# Designing a minibinder for the Vagococcus PTS system lactose-specific EIIA component

Target sequence: MDQQMQAFQIIAKAGDAFSKQMEAISLAGDNQFEKAEELLESAKEDLNAAHQVQTDILTAEAQGTPMETTPIIVHAQDHLTKAMMGDFFVREQIKLYKRIEKLENK

Starting binder: GDDDEEEFEEEADAIIEEAEEKISGAARKALKAVKKRLSKLSKYFAGQKGGRMMQQALMKAKKKLVQVALDKL

In silico complex, binder last:
Amino acid sequence: MDQQMQAFQIIAKAGDAFSKQMEAISLAGDNQFEKAEELLESAKEDLNAAHQVQTDILTAEAQGTPMETTPIIVHAQDHLTKAMMGDFFVREQIKLYKRIEKLENK
Amino acid sequence: GDDDEEEFEEEADAIIEEAEEKISGAARKALKAVKKRLSKLSKYFAGQKGGRMMQQALMKAKKKLVQVALDKL
């Protein structure tokens, strides 16, 4: 699989993860925490898949296939970074909404 | 605009502080804890480039906290 196709795979998987992360925040804001956490786990699977494609690129470079620094590869890595940060953010947002729910019920 | 967001932040902080002064017990402690956590997350993500959606999500959480504070008043 060439690196252009790998870049598209990263963009697609990281994009799917990020979309699920944003939907999970919305669910958590409505106190639907079980659904939010299920969606976050699905997003984690997409994120792991995107990270594996990046690892394959790095492995190929170590074996003598240079990484091409093209706009699409750079763009793909931006998407992966956003989704990785999104995973941390969603976890913190779910914790925050759970605390707000407890305050609502007092 | 940016001015509207700053005005909301000031009004929200005032409402939350008034609730902290007027309520007591476990509810007061919980409100302080949520306020502190929200402030920490807001500061952390204010320094992150490209975090507009994250900032919007934090604003929505703060709006929910304000509504809870108003209901306690």

Every structure and binding effect described here is a computational prediction, not a measurement.

## 1. M54L/K63V/K64R

In the starting binder, our first baseline, Met54 packs on target Met85 and Phe89, while Lys63 has no steady partner. Lys64 hydrogen-bonds to target Gly29 and Asn31, lies against Tyr97 and Ile100, and forms a salt bridge with Glu104. How does M54L/K63V/K64R stack up against the baseline?

Far behind in predicted binding. The mutant has no reliable pose, so no replacement can be singled out.

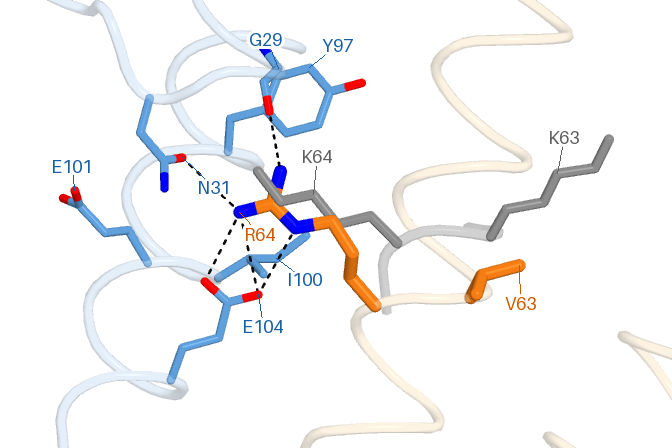
K64R and K63V near target Asn31, Tyr97 and Glu104, with old side chains gray, new ones orange and target residues blue. Throughout, dashed lines are the polar contacts of just the one model drawn; the text follows the consensus of the predictions, so the two can differ.

## 2. L31I

Binder Leu31, in helix 2, rests on target Leu103. Does L31I help, hurt or make no difference?

It hurts predicted binding. Ile31 only grazes Leu103, perhaps because a side chain that branches nearer the backbone reaches it less well.

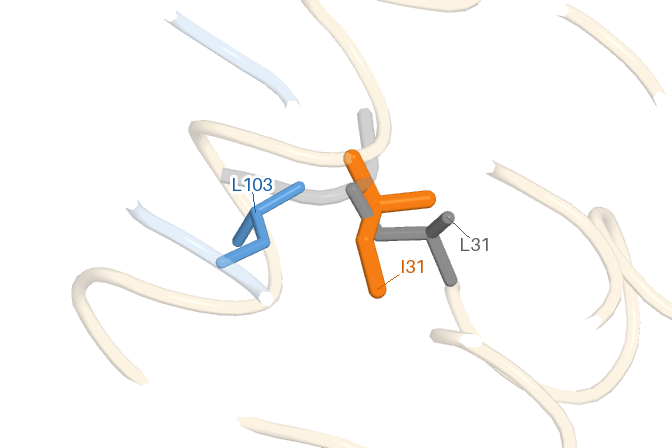
L31I beside target Leu103.

## 3. K64M

Binder Lys64, in helix 3, makes both polar and nonpolar contacts around target Asn31 and Tyr97. Is the binder worse after K64M?

Yes, it is predicted to bind worse. Met64 still packs on target Tyr97 and Ile100 but loses the bonds to Gly29, Asn31 and Glu104, suggesting that lysine's charged tip matters.

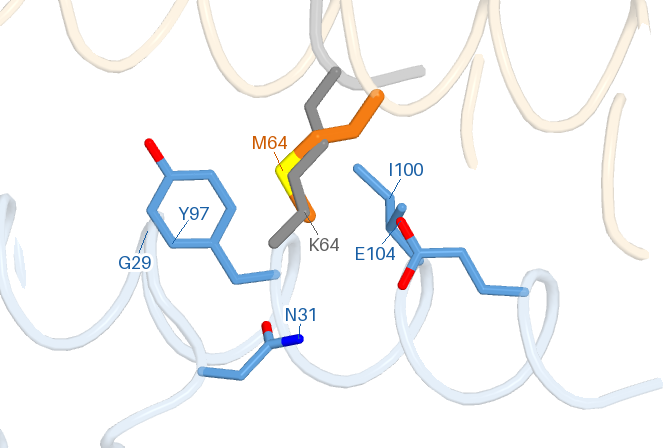
K64M among target Gly29, Asn31, Tyr97, Ile100 and Glu104.

## 4. R37D

Binder Arg37, in helix 2, pairs with target Glu92 and touches Leu96, but sits near positively charged Lys95. Is binding up, down or flat after R37D?

Up, the prediction says. Asp37 forms a salt bridge with target Arg99 instead, and probably also relieves repulsion from Lys95. This mutant becomes the baseline.

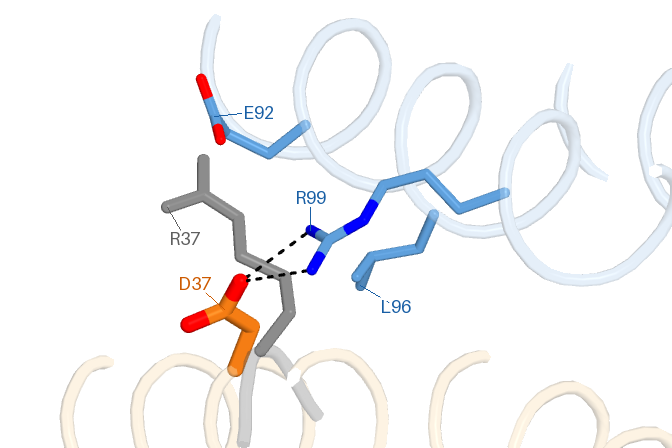
R37D with target Glu92, Leu96 and Arg99.

## 5. A33Q/A57E

Binder Ala33 brushes target Arg99. Binder Ala57 packs on target Ile25 and Phe89, with a backbone hydrogen bond to Gln93. How does A33Q/A57E compare with the baseline?

Roughly level in predicted binding, so the baseline stays. The longer side chains keep the same contacts and find no new partners.

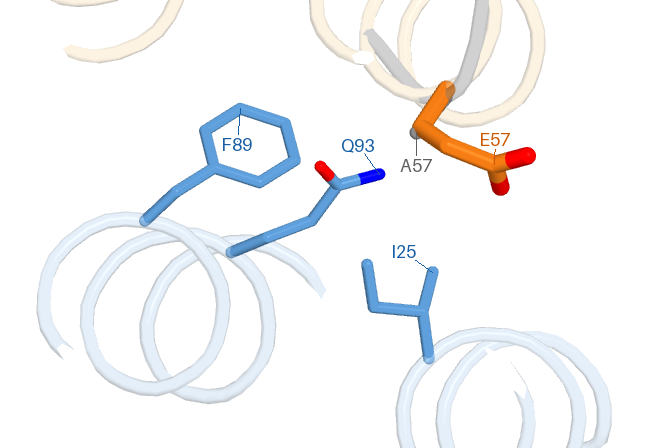
A57E with target Ile25, Phe89 and Gln93.

## 6. F45W/Q48K

Binder Phe45 covers target Met85, Phe88 and Phe89, and Gln48, in the binder's adjoining loop, touches that same methionine. Is F45W/Q48K helpful, harmful or neutral?

Harmful to predicted binding. Trp45 keeps only target Phe89, and Lys48 has no steady partner. Poorer coverage of this hydrophobic patch may be the cause.

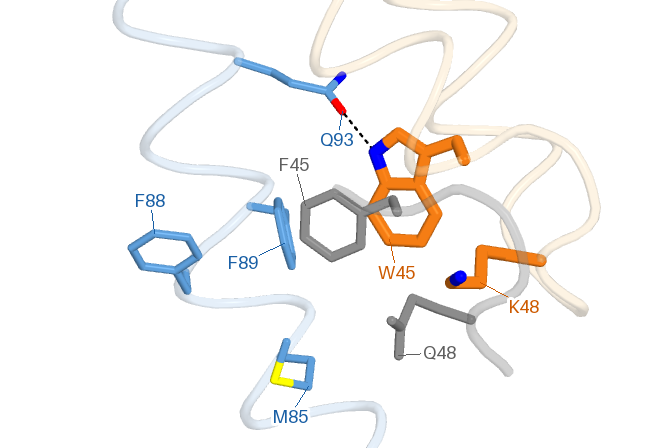
F45W and Q48K near target Met85, Phe88 and Phe89.

## 7. L31V/Q48M/M54L

Binder Leu31 meets target Leu103, while binder Gln48 and Met54 share target Met85, the latter also reaching Phe89. Does L31V/Q48M/M54L bind worse than the baseline?

Yes, far worse in the prediction. Met48 reaches target Met85 and Phe89, but Val31 hardly meets Leu103 and Leu54 moves to Met22. Packing lost at both ends of the interface may outweigh any gain.

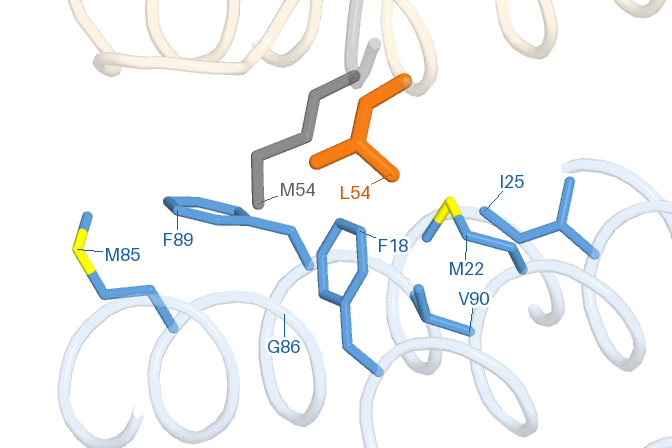
M54L near target Met22, Met85 and Phe89.

## 8. F45D/A57Q/A61K

Binder Phe45 and Ala57 both contact target Phe89, and binder Ala61 lies against target Tyr97. Up, down or flat after F45D/A57Q/A61K?

Predicted binding is sharply down, and no trustworthy pose emerges. Placing charges against nonpolar surface is a plausible cause, though the replacements cannot be separated.

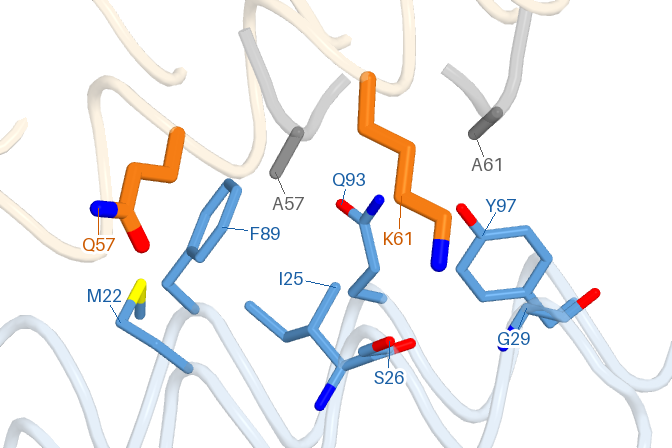
A61K and A57Q laid onto the earlier design's pose, near target Ile25, Phe89 and Tyr97.

## 9. M54L

Binder Met54, in helix 3, spans target Met85 and Phe89. Where does M54L alone stand against the baseline?

Far behind in computed binding. Leu54 keeps target Phe89 but trades Met85 for Met22, and binder Ala57 loses Phe89. With these neighbors, branched leucine seems to fit less well than flexible methionine.

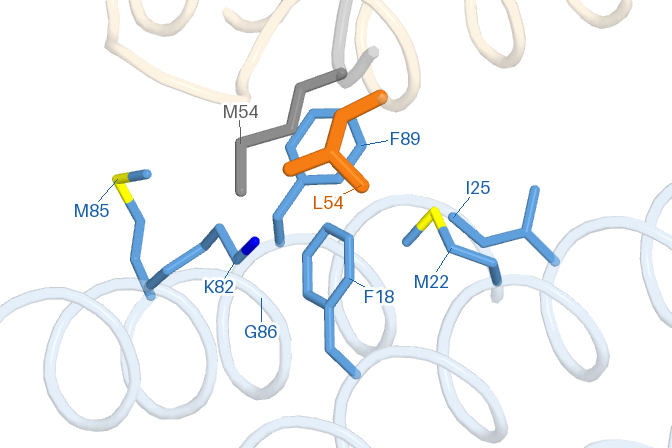
M54L among target Phe18, Met22, Met85 and Phe89.

## 10. A33E/L38R

Binder Ala33 skims target Arg99, and binder Leu38 packs on target Leu96. Does A33E/L38R help, hurt or change nothing?

It hurts predicted binding badly. The contacts stay the same and do not explain the loss. Arginine may be costly beside the target's leucine, but that is conjecture.

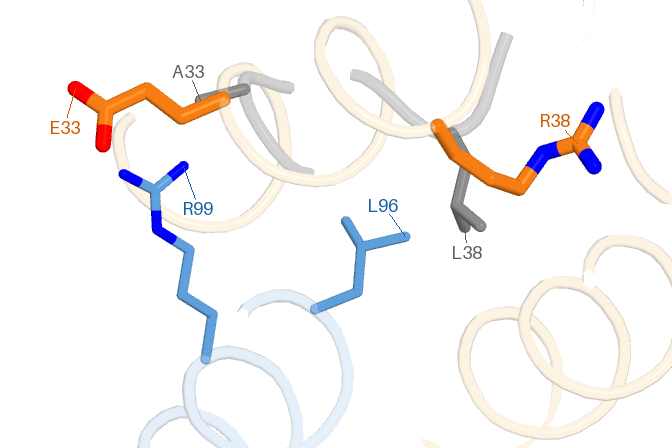
L38R and A33E with target Leu96 and Arg99.

## 11. F45H/V68I

Binder Phe45 sits on target Met85, Phe88 and Phe89, and binder Val68 on target Leu103 and Glu104. Is the binder worse after F45H/V68I?

Yes, it is expected to bind much worse. Ile68 keeps its partners, whereas His45 has no steady contact. That makes the polar histidine the likelier cause, without proving it.

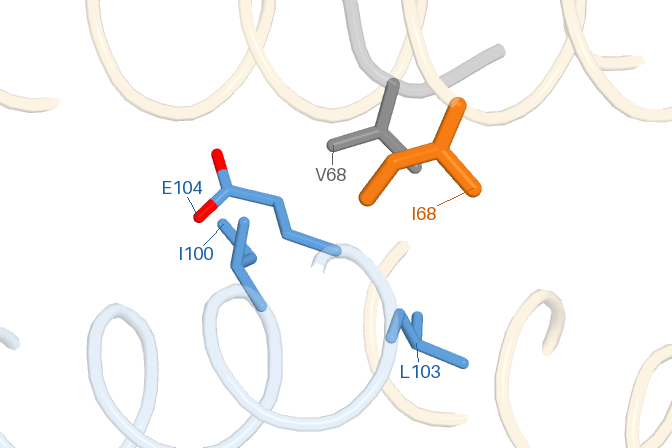
V68I with target Ile100, Leu103 and Glu104.

## 12. K60F

Binder Lys60, in helix 3, only grazes target Tyr97. Does K60F send binding up, down or nowhere?

Far down, by prediction. Phe60 packs on target Gly29 and Tyr97, but binder Gln48 loses target Met85 and binder Leu65 loses target Ile100. The ring may gain its contacts by disturbing the wider fit.

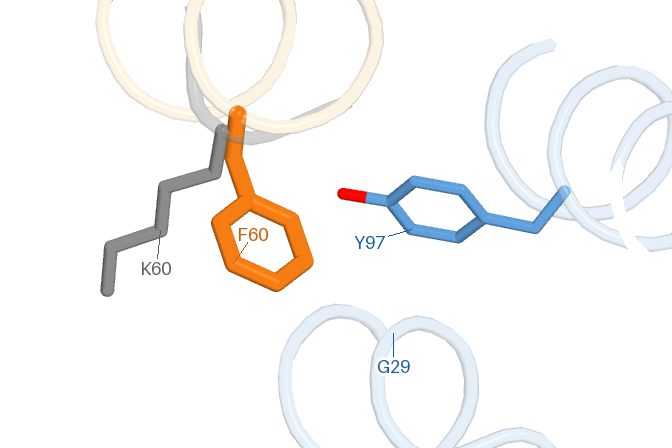
K60F beside target Gly29 and Tyr97.

## 13. L58R

Binder Leu58, in helix 3, packs on target Phe89. How does L58R measure up to the baseline?

Far behind in modelled binding. Arg58 leaves target Phe89 and just brushes Gln93, while nearby binder residues lose target Phe18, Met85 and Phe88. A charge probably disrupts this hydrophobic cluster.

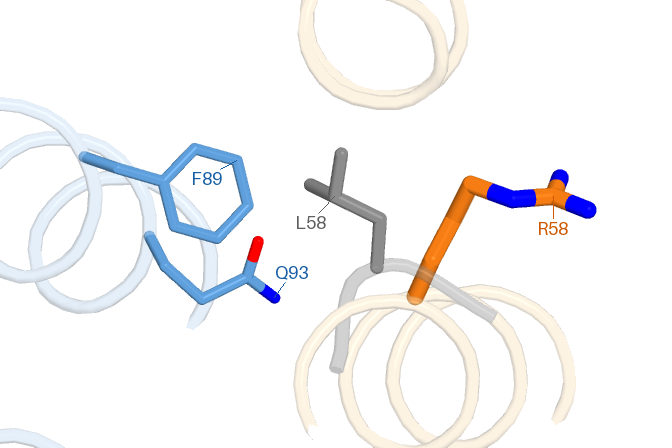
L58R with target Phe89 and Gln93.

## 14. L41K/L65I

Binder Leu41 lies against target Glu92, and binder Leu65 against target Ile100. Would you rate L41K/L65I helpful, harmful or neutral?

Very harmful to predicted binding, with no dependable pose. Lysine might seem a natural partner for Glu92, but leucine could be needed for packing. Either replacement may be responsible.

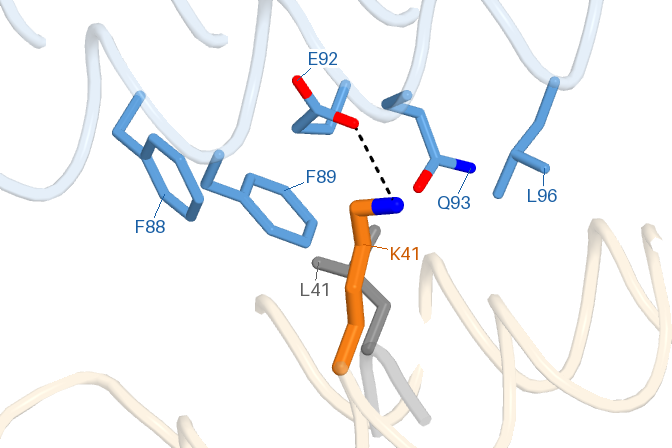
L41K near target Phe89, Glu92 and Leu96.

## 15. V34I/F45L

Binder Val34 touches target Arg99 and Ile100, and binder Phe45 covers target Met85, Phe88 and Phe89. Does V34I/F45L bind worse than the baseline?

No, it is predicted to bind better and becomes the baseline. Ile34 extends to target Leu103. Leu45 keeps only target Phe89, which binder Tyr44 and Gln48 now also reach. The gain may come from fuller packing at position 34, from this rearrangement, or from both.

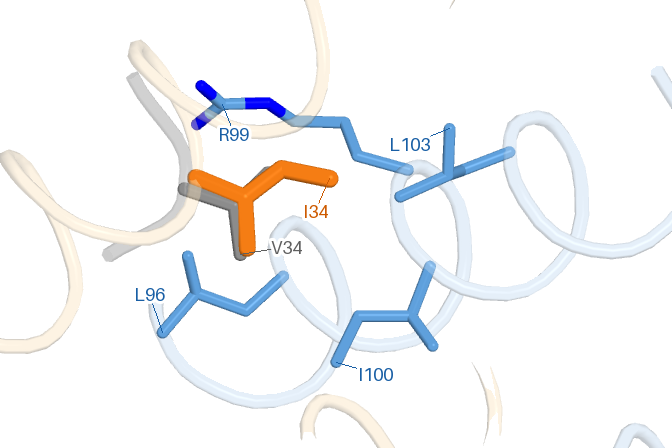
V34I with target Arg99, Ile100 and Leu103.

## 16. K72F

Binder Lys72, at the end of helix 3, hydrogen-bonds to the backbone of target Leu103 and Lys106 and packs on Leu103 and Glu104. Up, down or flat after K72F?

Down in predicted binding. Phe72 finds no steady contact. Its ring cannot donate hydrogen bonds, which probably leaves this end less well anchored.

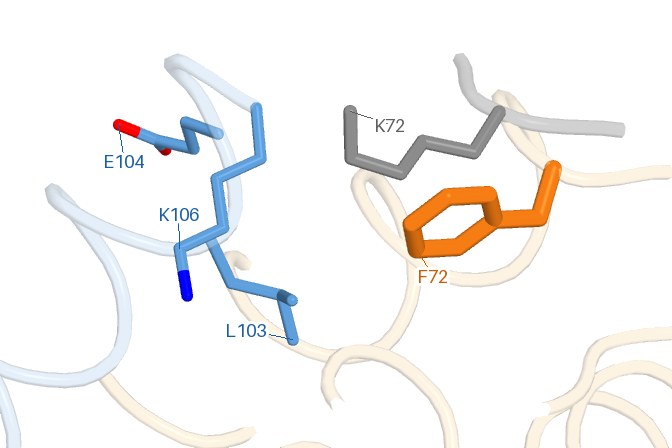
K72F near target Leu103, Glu104 and Lys106.

## 17. Q48M/M54L/A61V

Binder Gln48 now touches target Phe89, and binder Ala61 meets target Tyr97. Binder Met54 contacts target Phe18, Met22, Ile25, Gly86 and Phe89, with a backbone hydrogen bond to Gln93. How does Q48M/M54L/A61V stack up?

Ahead in predicted binding, so it becomes the baseline. Met48 adds target Met85, Val61 adds target Leu96, and Leu54 gives up target Met22 and Ile25 while keeping the rest. M54L alone was damaging earlier, so its effect seems to depend on its neighbors, or the other replacements compensate for it.

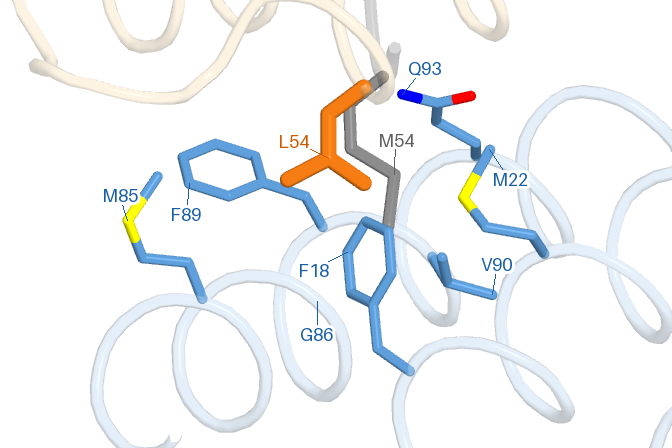
M54L among target Phe18, Gly86, Phe89 and Gln93.

## 18. A33S/A57S/K60R

Binder Ala33 and Lys60 lightly touch target Arg99 and Tyr97, respectively, and binder Ala57 packs on target Ile25. Does A33S/A57S/K60R help, hurt or neither?

Neither, in the prediction, and the baseline stays. Ser33 hydrogen-bonds to target Arg99 and Ser57 to target Gln93, while Arg60 remains peripheral. The new bonds may merely replace bonds to water.

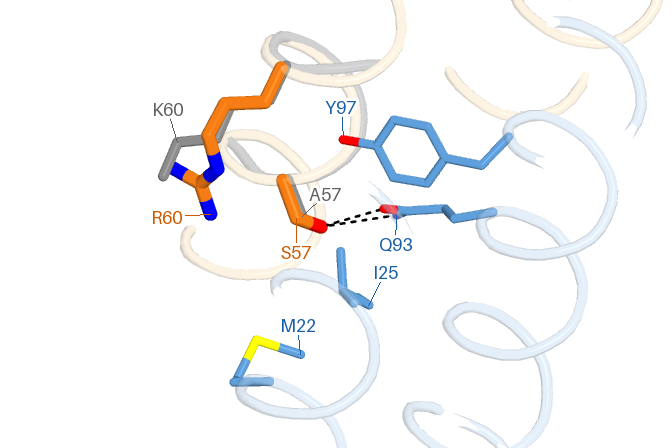
A57S and K60R near target Ile25, Gln93 and Tyr97.

## 19. A30E/K35R/K49P

Binder Ala30 grazes target Leu103 and Lys106, binder Lys35 has no steady partner, and binder Lys49 brushes target Met85. Is the binder worse after A30E/K35R/K49P?

No, predicted binding is about the same, and the baseline stays. Glu30 forms a salt bridge with target Arg99, while Arg35 and Pro49 make no lasting contact. Binder Asp37 already pairs with Arg99, so another acid may add little.

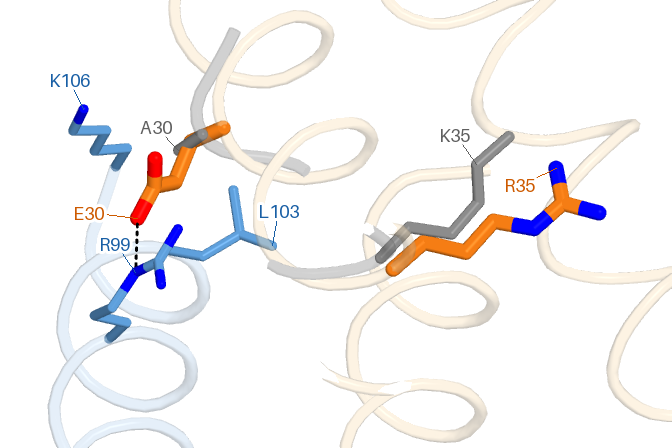
A30E and K35R near target Arg99, Leu103 and Lys106.

## What this target wants from a binder

The best design is mutant 17, carrying V34I/R37D/F45L/Q48M/M54L/A61V. It is predicted to bind far better than the start, with a confidently modelled interface.

Final binder: GDDDEEEFEEEADAIIEEAEEKISGAARKALKAIKKDLSKLSKYLAGMKGGRMLQQALMKVKKKLVQVALDKL

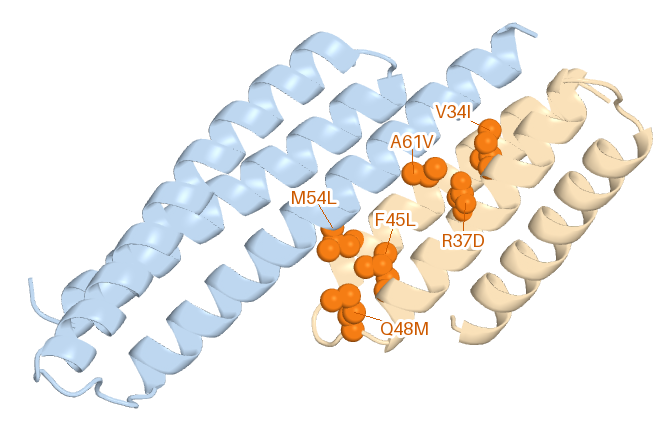
The final complex, with the target pale blue, the binder pale orange and side chains that differ from the start as orange spheres.

The predictions favor hydrophobic side chains along binder helices 2 and 3 and the loop between them. Binder Leu41, Tyr44, Leu45, Met48 and Leu54 surround target Phe89. Further along, binder Leu38 and Val61 meet target Leu96, while binder Leu31, Ile34, Leu65 and Val68 cover target Ile100 and Leu103. Shape matters too: leucine is preferred to isoleucine at binder position 31, and leucine at 54 appears to suit only some surroundings.

At the edges, the predictions favor an acid at binder position 37 facing target Arg99, and lysines at 64 and 72 that can hydrogen-bond to the target. Extra polar contacts from binder positions 30, 33 and 57 bring no clear gain.

They disfavor arginine at binder position 58, phenylalanine at 60 or 72, and methionine at 64. Charged or polar side chains at 38, 41 and 45 also look risky, although those appear only alongside other replacements.